Scientist: How does a small protein grip a site that combines a strand's backbone, hydrophobic patches and charged loops? The target is a FAS1-like dehydratase domain-containing protein from Paenibacillaceae, and the minibinder has 75 residues.

Target sequence: MNKIRFQVQLTTENIVQYAHSIASPLQRIGGAAVAPSTMPVTFWKTADVPWLPLKAAMIHGTQQFTYHAPLMAGMNLNCELSLVAVKHKAGRSGLLMFYTHSLICYHRDKPIAEAETVLIGRGEMI

Starting binder: QAWMTKKLDFLDEDGEPLDTDEQLEKFLRAENKEMSKELLKKMKKYKKAVRKMKENGESIDPANIVDAIEKVNAQ

In silico complex, binder last:
């Protein structure tokens, strides 16, 4: 089973920096900065993902985010990242491998945001 | 109850990955209905950085694209 856990601390500085990087207007609720909807793509960048050798030269296939509440500055999230499926398909230039990831982010023991990420690798099965 | 769902598809009609310029533009448009004048001016540099990532055999997932954008903006 390929599952890891890690923590993400949402700070105003990180949210503002991300919003500025993608030229998105900063959103606020009650004075607290709200993470832009695509920000969770960055959450597992620094995590030690045991299947990283699978991802050399990976390409993004699809991304889905599901929010149960806005992600706001001041939240500490406990996150679980899982590799939940691997499948293959013949492509125009050879075999394509599709790696489906599930990210679940908890705030105070309740799921607050979820993401599904499909990454695509070329070549052989692992 | 779901507050919001957002879906991004970086594949063409045949289920193959879009080229890097298209993936970058689609990612940025996910948060920007209209591209700002500032972002449009920077777009050439962002595309060049992402193309270089692909040439070097690096993964071109959105987190790596964000890293490339941040490096360009720090100059």
């Amino acid at each position: 089973m390929n599952k890891i856990r890690f923590q993400v601390q949402l700070t105003t500085e990180n949210i503002v920096q991300y919003a500025h990087s993608i030229a998105s207007p900063l959103q606020r609720i009650g004075g607290a900065a709200v993470a832009p909807s695509t920000m969770p793509v960055t959450f597992w960048k620094t995590a030690d993902v045991p299947w990283l050798p699978l991802k050399a030269a990976m390409i993004h296939g699809t991304q889905q985010f599901t929010y149960h509440a806005p992600l706001m500055a001041g939240m500490n999230l406990n996150c679980e990242l899982s590799l939940v499926a691997v499948k293959h398909k013949a492509g125009r230039s050879g075999l394509l491998m599709f790696y489906t990831h599930s990210l679940i982010c908890y705030h105070r023991d309740k799921p607050i945001a979820e993401a599904e990420t499909v990454l695509i690798g070329r070549g052989e099965m692992i | 109850q779901a507050w919001m769902t957002k879906k991004l598809d970086f594949l063409d009609e045949d289920g193959e990955p879009l080229d890097t310029d298209e993936q970058l533009e689609k990612f940025l448009r996910a948060e920007n209905k209209e591209m700002s004048k500032e972002l449009l001016k920077k777009m050439k540099k962002y595309k060049k950085a992402v193309r270089k990532m692909k040439e070097n055999g690096e993964s071109i997932d959105p987190a790596n694209i964000v890293d490339a954008i941040e490096k360009v903006n720090a100059q």

Colleague: It lays a strand alongside the target's, with loops and helices covering the surface nearby. All structures here are modelled, and all binding effects are predicted from those models, not measured. Each step alters the parent sequence, meaning the best design so far.

Scientist: Is D12L harmful or helpful to the complex?

Colleague: Harmful, by prediction. Binder loop residue Asp12 forms a salt bridge with target Arg92. Leucine cannot pair with that charge and finds no steady partner, and the binder shifts.

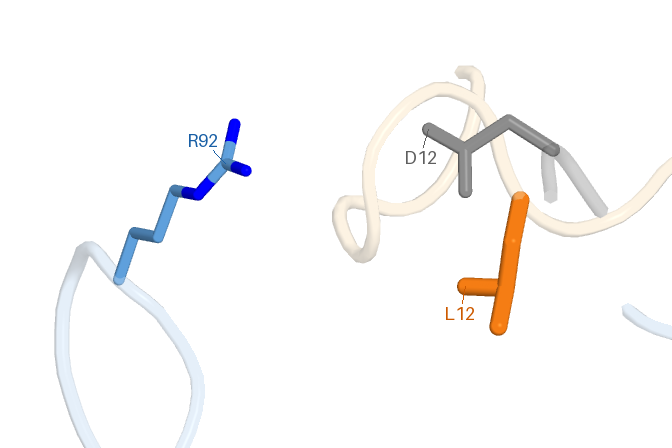
D12L is shown near target Arg92, with the old side chain gray, the new one orange and the target blue. Dashes in these pictures mark polar contacts in a single prediction; the text goes by what most predictions agree on, which may be fewer bonds.

Scientist: Following K6W+F10N, how does the binder compare with the parent sequence?

Colleague: It is predicted to bind far worse. On the binder's strand, tryptophan keeps Lys6's contact with target Phe65 but loses its hydrogen bond to target Ser37. In the following loop, Asn10 replaces phenylalanine's packing against target His60 with a hydrogen bond to its backbone. The pose moves, and either swap could be responsible.

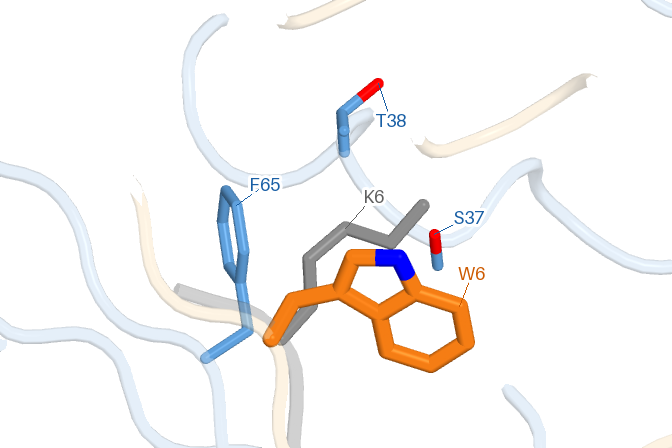
K6W is shown with target Ser37, Thr38 and Phe65.

Scientist: What's the binding verdict on W3K+E31M?

Colleague: Unfavorable: weaker predicted binding. The binder strand's Trp3 lies across target Tyr67 through Pro70, while lysine reaches only Thr66 and His68. Glu31, in the binder's first helix, hydrogen-bonds to the backbones and side chains of target Ser37 and Thr38. Methionine rests against Thr38 and Phe65 without those bonds.

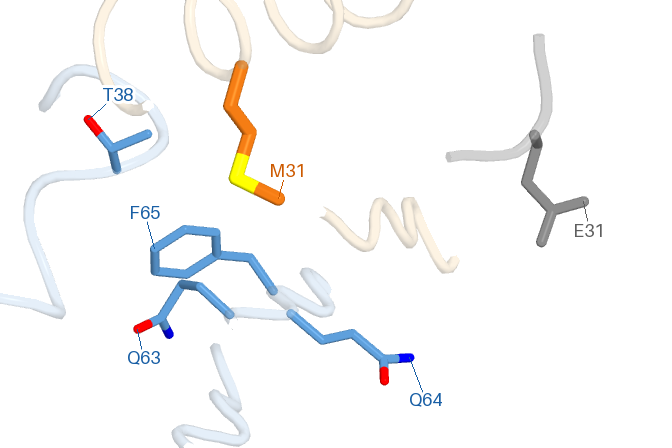
E31M is shown with target Thr38 and Phe65, the old binder overlaid on the new pose.

Scientist: Predict the consequence of L39V+P62H for target engagement.

Colleague: Weaker engagement is expected. In the binder's second helix, the shorter Val39 hardly reaches target Ala23, which leucine contacts. In its third, His62 meets target Ala57, leaving proline's place against Val41 and His60. Lost packing may explain the result.

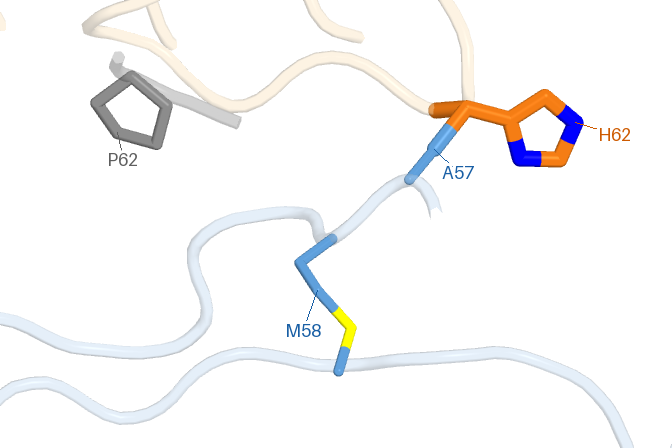
P62H is shown with target Ala57 and Met58, the old binder overlaid on the new pose.

Scientist: How would you describe the impact of K6R+L39F?

Colleague: Strongly negative in the predictions. Binder Arg6 stays positive but loses target Ser37 and Phe65, while binder Phe39 leaves target Ala23 and only grazes Val34. The strand pairing slips, with binder Thr5 now bonding to target Phe65.

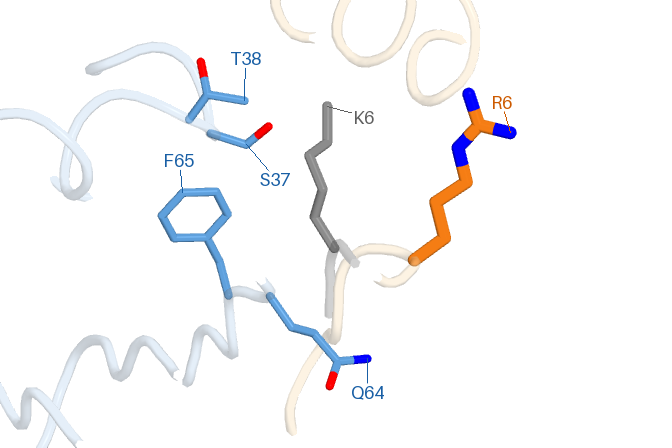
K6R is shown with target Ser37, Thr38, Gln64 and Phe65.

Scientist: Does L11M+E31R help or harm the complex?

Colleague: It is predicted to harm it. Binder loop residue 11 moves from target Gly61 and Thr62 to Ile120, and the strand slips again. Binder Arg31 has no lasting contact, plausibly because arginine cannot accept hydrogen bonds as glutamate does, though its effect isn't isolated.

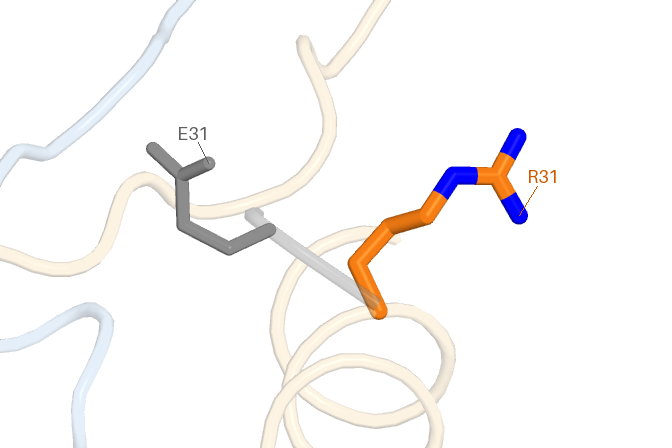
E31R is shown with the old binder overlaid on the new pose and no target residue close enough to draw.

Scientist: After K6R+K7R, how does binding compare with the parent sequence?

Colleague: It is computed to be far worse. Binder Arg7 keeps lysine's contact with target Gln64 and adds Thr62, but binder Arg6 again loses target Ser37 and Phe65. Positive charge alone seems insufficient at position 6.

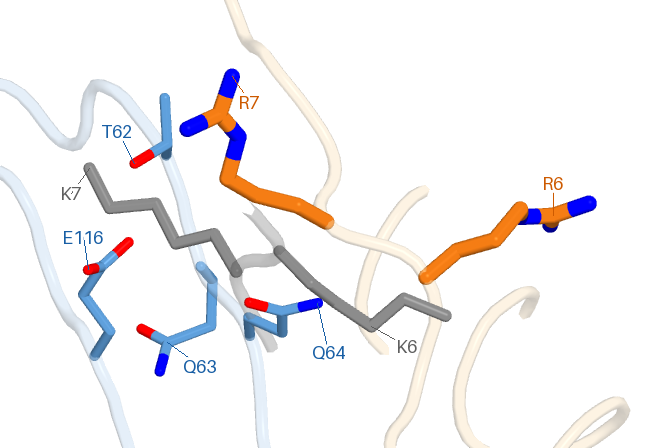
K6R+K7R is shown with target Thr62, Gln63, Gln64 and Glu116, the old binder overlaid on the new pose.

Scientist: What's the verdict on T5K+D67S?

Colleague: Favorable: stronger predicted binding, so both swaps enter the parent sequence. Binder strand residue 5 moves from target Gln64 to Thr66. In the third helix, Ser67 gives up aspartate's salt bridge to target Lys45. Meanwhile, binder Ile60 gains a backbone hydrogen bond with target His60, and binder Asp61 bonds to target Thr46. These gains may outweigh the bridge, but neither swap can be credited alone.

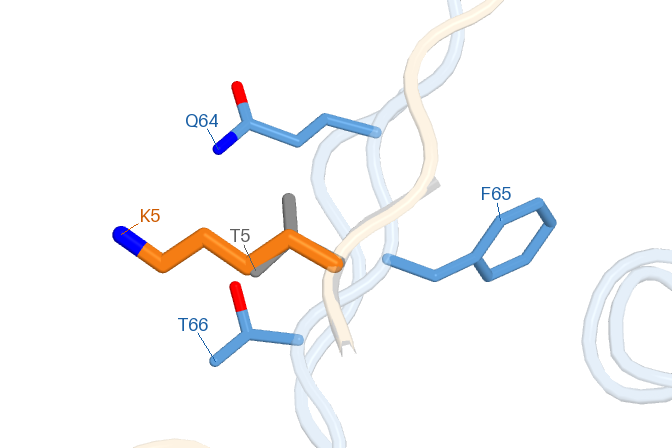
T5K is shown with target Gln64, Phe65 and Thr66.

Scientist: What do you predict for engagement after D14A?

Colleague: Probably much weaker engagement. Binder loop residue 14 keeps its backbone bond to target Lys89, but alanine cannot form the salt bridge with Arg92. Binder Glu16 loses its own bridge to that arginine, suggesting these acids work together.

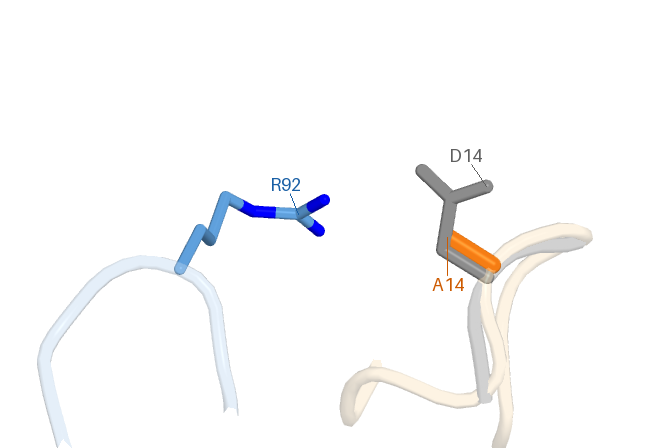
D14A is shown with target Arg92.

Scientist: What impact does K6N have on binding?

Colleague: A large negative one, as modelled. Binder Asn6 retains the hydrogen bonds to target Ser37 and Phe65 but no longer nestles against either. This lone swap suggests that lysine's long hydrocarbon stem matters.

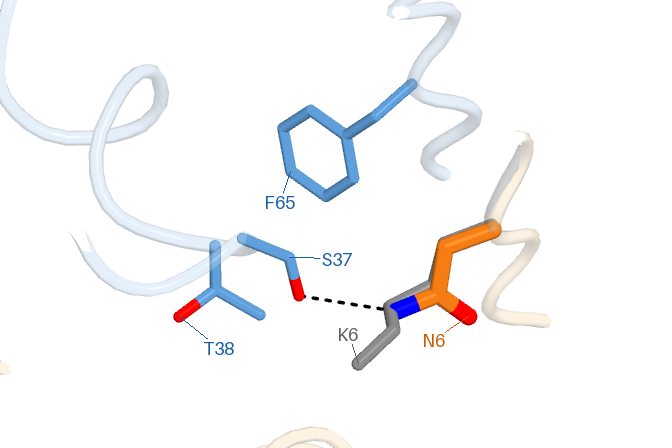
K6N is shown with target Ser37, Thr38 and Phe65.

Scientist: Is K6V+E31M harmful or helpful?

Colleague: Very harmful, the predictions say. Binder Val6 keeps only the backbone pairing with target Phe65. Binder Met31 touches target Thr38, Gln63 and Phe65 but lacks glutamate's hydrogen bonds. Both positions let go of target Ser37, and the pose changes.

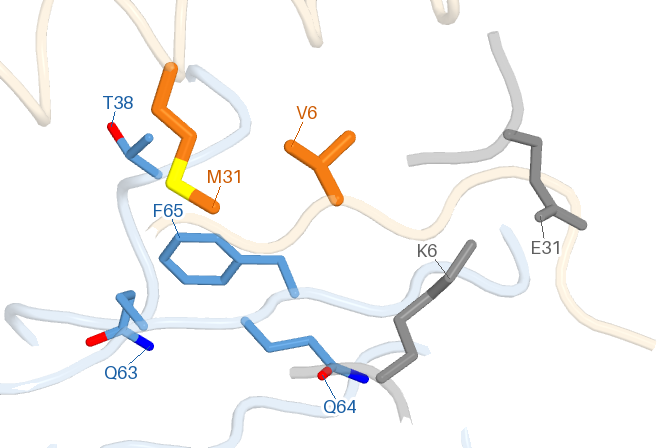
K6V+E31M is shown with target Thr38, Gln63 and Phe65, the old binder overlaid on the new pose.

Scientist: Following N32Q, how does the binder compare with the parent sequence?

Colleague: Its predicted binding is far worse. Binder loop residue 32 keeps its hydrogen bond to target Ile22's backbone and adds one to Ala23's. Elsewhere, binder Glu16's bridge to target Arg92 and binder Asp61's bond to target Thr46 disappear. The local contacts don't explain the drop.

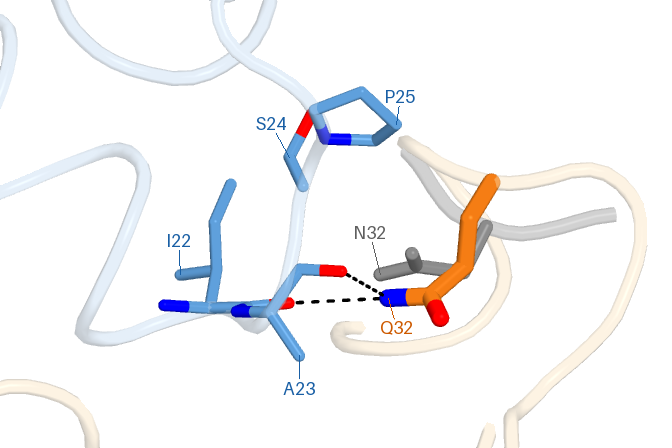
N32Q is shown with target Ile22, Ala23, Ser24 and Pro25.

Scientist: What's the binding verdict on W3A+E31Q?

Colleague: Unfavorable: much weaker computed binding. Binder Ala3 only brushes the patch that tryptophan covers. Binder Gln31 preserves glutamate's packing and its bonds to target Ser37, but loses the bond to Thr38's backbone. The missing ring, the missing charge or both could matter.

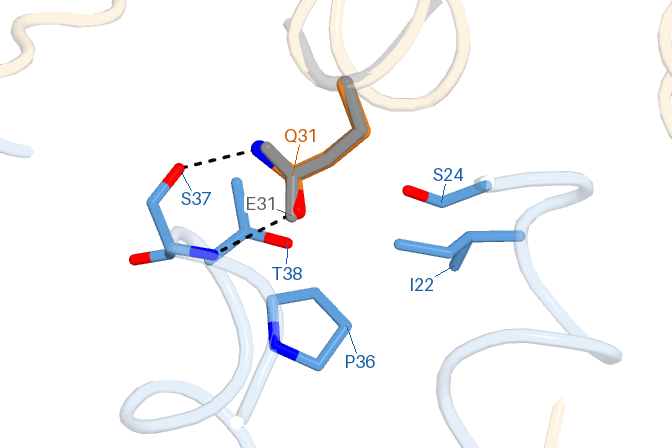
E31Q is shown with target Ile22, Pro36, Ser37 and Thr38.

Scientist: Predict what L11V does to engagement.

Colleague: It is expected to weaken it. Binder Leu11 spans target Gly61 and Thr62, whereas the shorter valine reaches only Gly61. Binder Val66 also parts from target Thr42, so the cost may not be purely local.

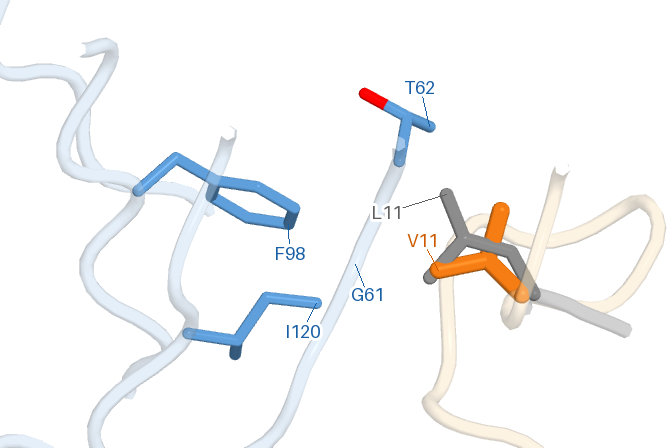
L11V is shown with target Gly61, Thr62, Phe98 and Ile120.

Scientist: How would you describe the impact of P62L?

Colleague: Positive, by prediction, and it joins the parent sequence. Binder Leu62 keeps proline's contacts with target Val41 and His60 and adds a hydrogen bond from its backbone to His60. Proline lacks an amide hydrogen, so leucine may help by supplying one while remaining hydrophobic. Histidine has one too, but sits away from this patch in the earlier paired swap.

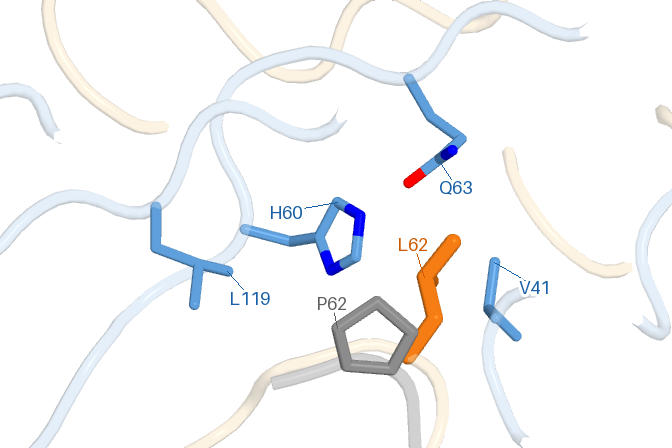
P62L is shown with target Val41, His60, Gln63 and Leu119.

Scientist: Is Q23I+D61T harmful or helpful?

Colleague: Helpful in the predictions, and both swaps carry forward. In the binder's first helix, Ile23 settles against target Ile59, which glutamine only skims. Binder loop residue 61 moves from target His60 to Leu119. Both new side chains plausibly suit these hydrophobic partners, though their contributions can't be separated.

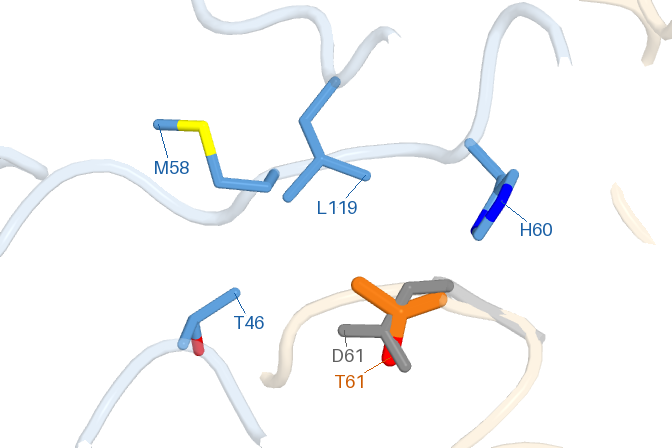
D61T is shown with target Thr46, Met58, His60 and Leu119.

Scientist: With K7P+N32V, how does binding compare with the parent sequence?

Colleague: It is predicted to be comparable, and neither swap is kept. Binder Pro7 loosens lysine's contact with target Gln64. Binder Val32 stays against target Ala23 but loses the bond to Ile22's backbone. Those interactions appear dispensable here.

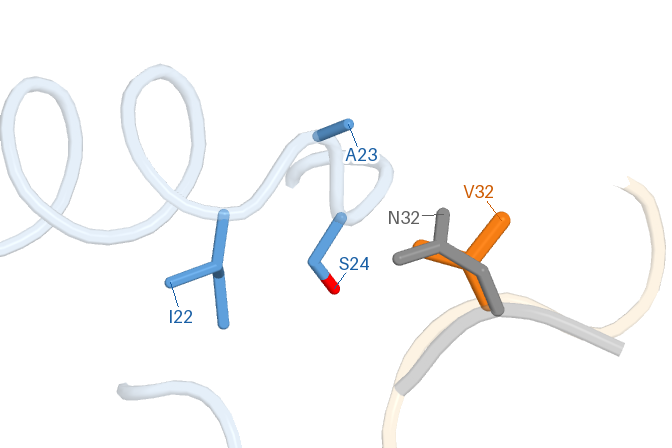
N32V is shown with target Ile22, Ala23 and Ser24.

Scientist: What's the verdict on L11V+L28I?

Colleague: Indifferent: no real predicted change, so the parent sequence stands. Binder Val11 again loses target Thr62, while Ile28, in the first helix, contacts target Ile22 as leucine does. Binder Trp3 also loses part of its hold. The contacts don't explain why valine is tolerated this time, with a different parent and a companion swap.

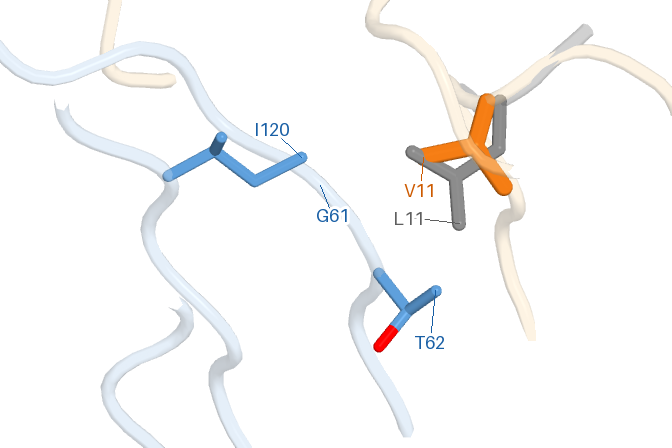
L11V is shown with target Gly61, Thr62 and Ile120.

Scientist: Which design is best overall?

Colleague: The one carrying T5K+Q23I+D61T+P62L+D67S. It is predicted to bind far better than the start, with a confidently modelled interface.

Final binder: QAWMKKKLDFLDEDGEPLDTDEILEKFLRAENKEMSKELLKKMKKYKKAVRKMKENGESITLANIVSAIEKVNAQ

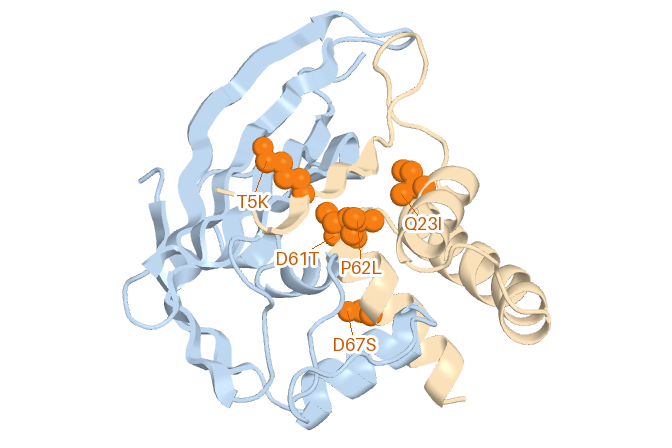
The whole final complex shows the target in pale blue, the binder in pale orange and the changed side chains as orange spheres.

Scientist: So what does this target want from a binder?

Colleague: The predictions favor a binder strand and adjoining loop paired along target Gly61 to Tyr67, with a broad aromatic at binder position 3 and lysine at 6 reaching target Ser37 and Phe65. They favor aspartates at binder positions 12 and 14 facing target Arg92, and glutamate at 31 bonding to target Ser37 and Thr38. Hydrophobic contact completes the fit: binder Leu62 against target Val41 and His60, binder Ile23 against target Ile59, and binder Thr61 against target Leu119. The evidence for positions 3, 23, 31 and 61 comes only from paired swaps.

The predictions argue against replacing binder Lys6, even with arginine, removing the loop's aspartates, or lengthening binder Asn32 to glutamine. They also disfavor swaps that pull the binder's strand out of register.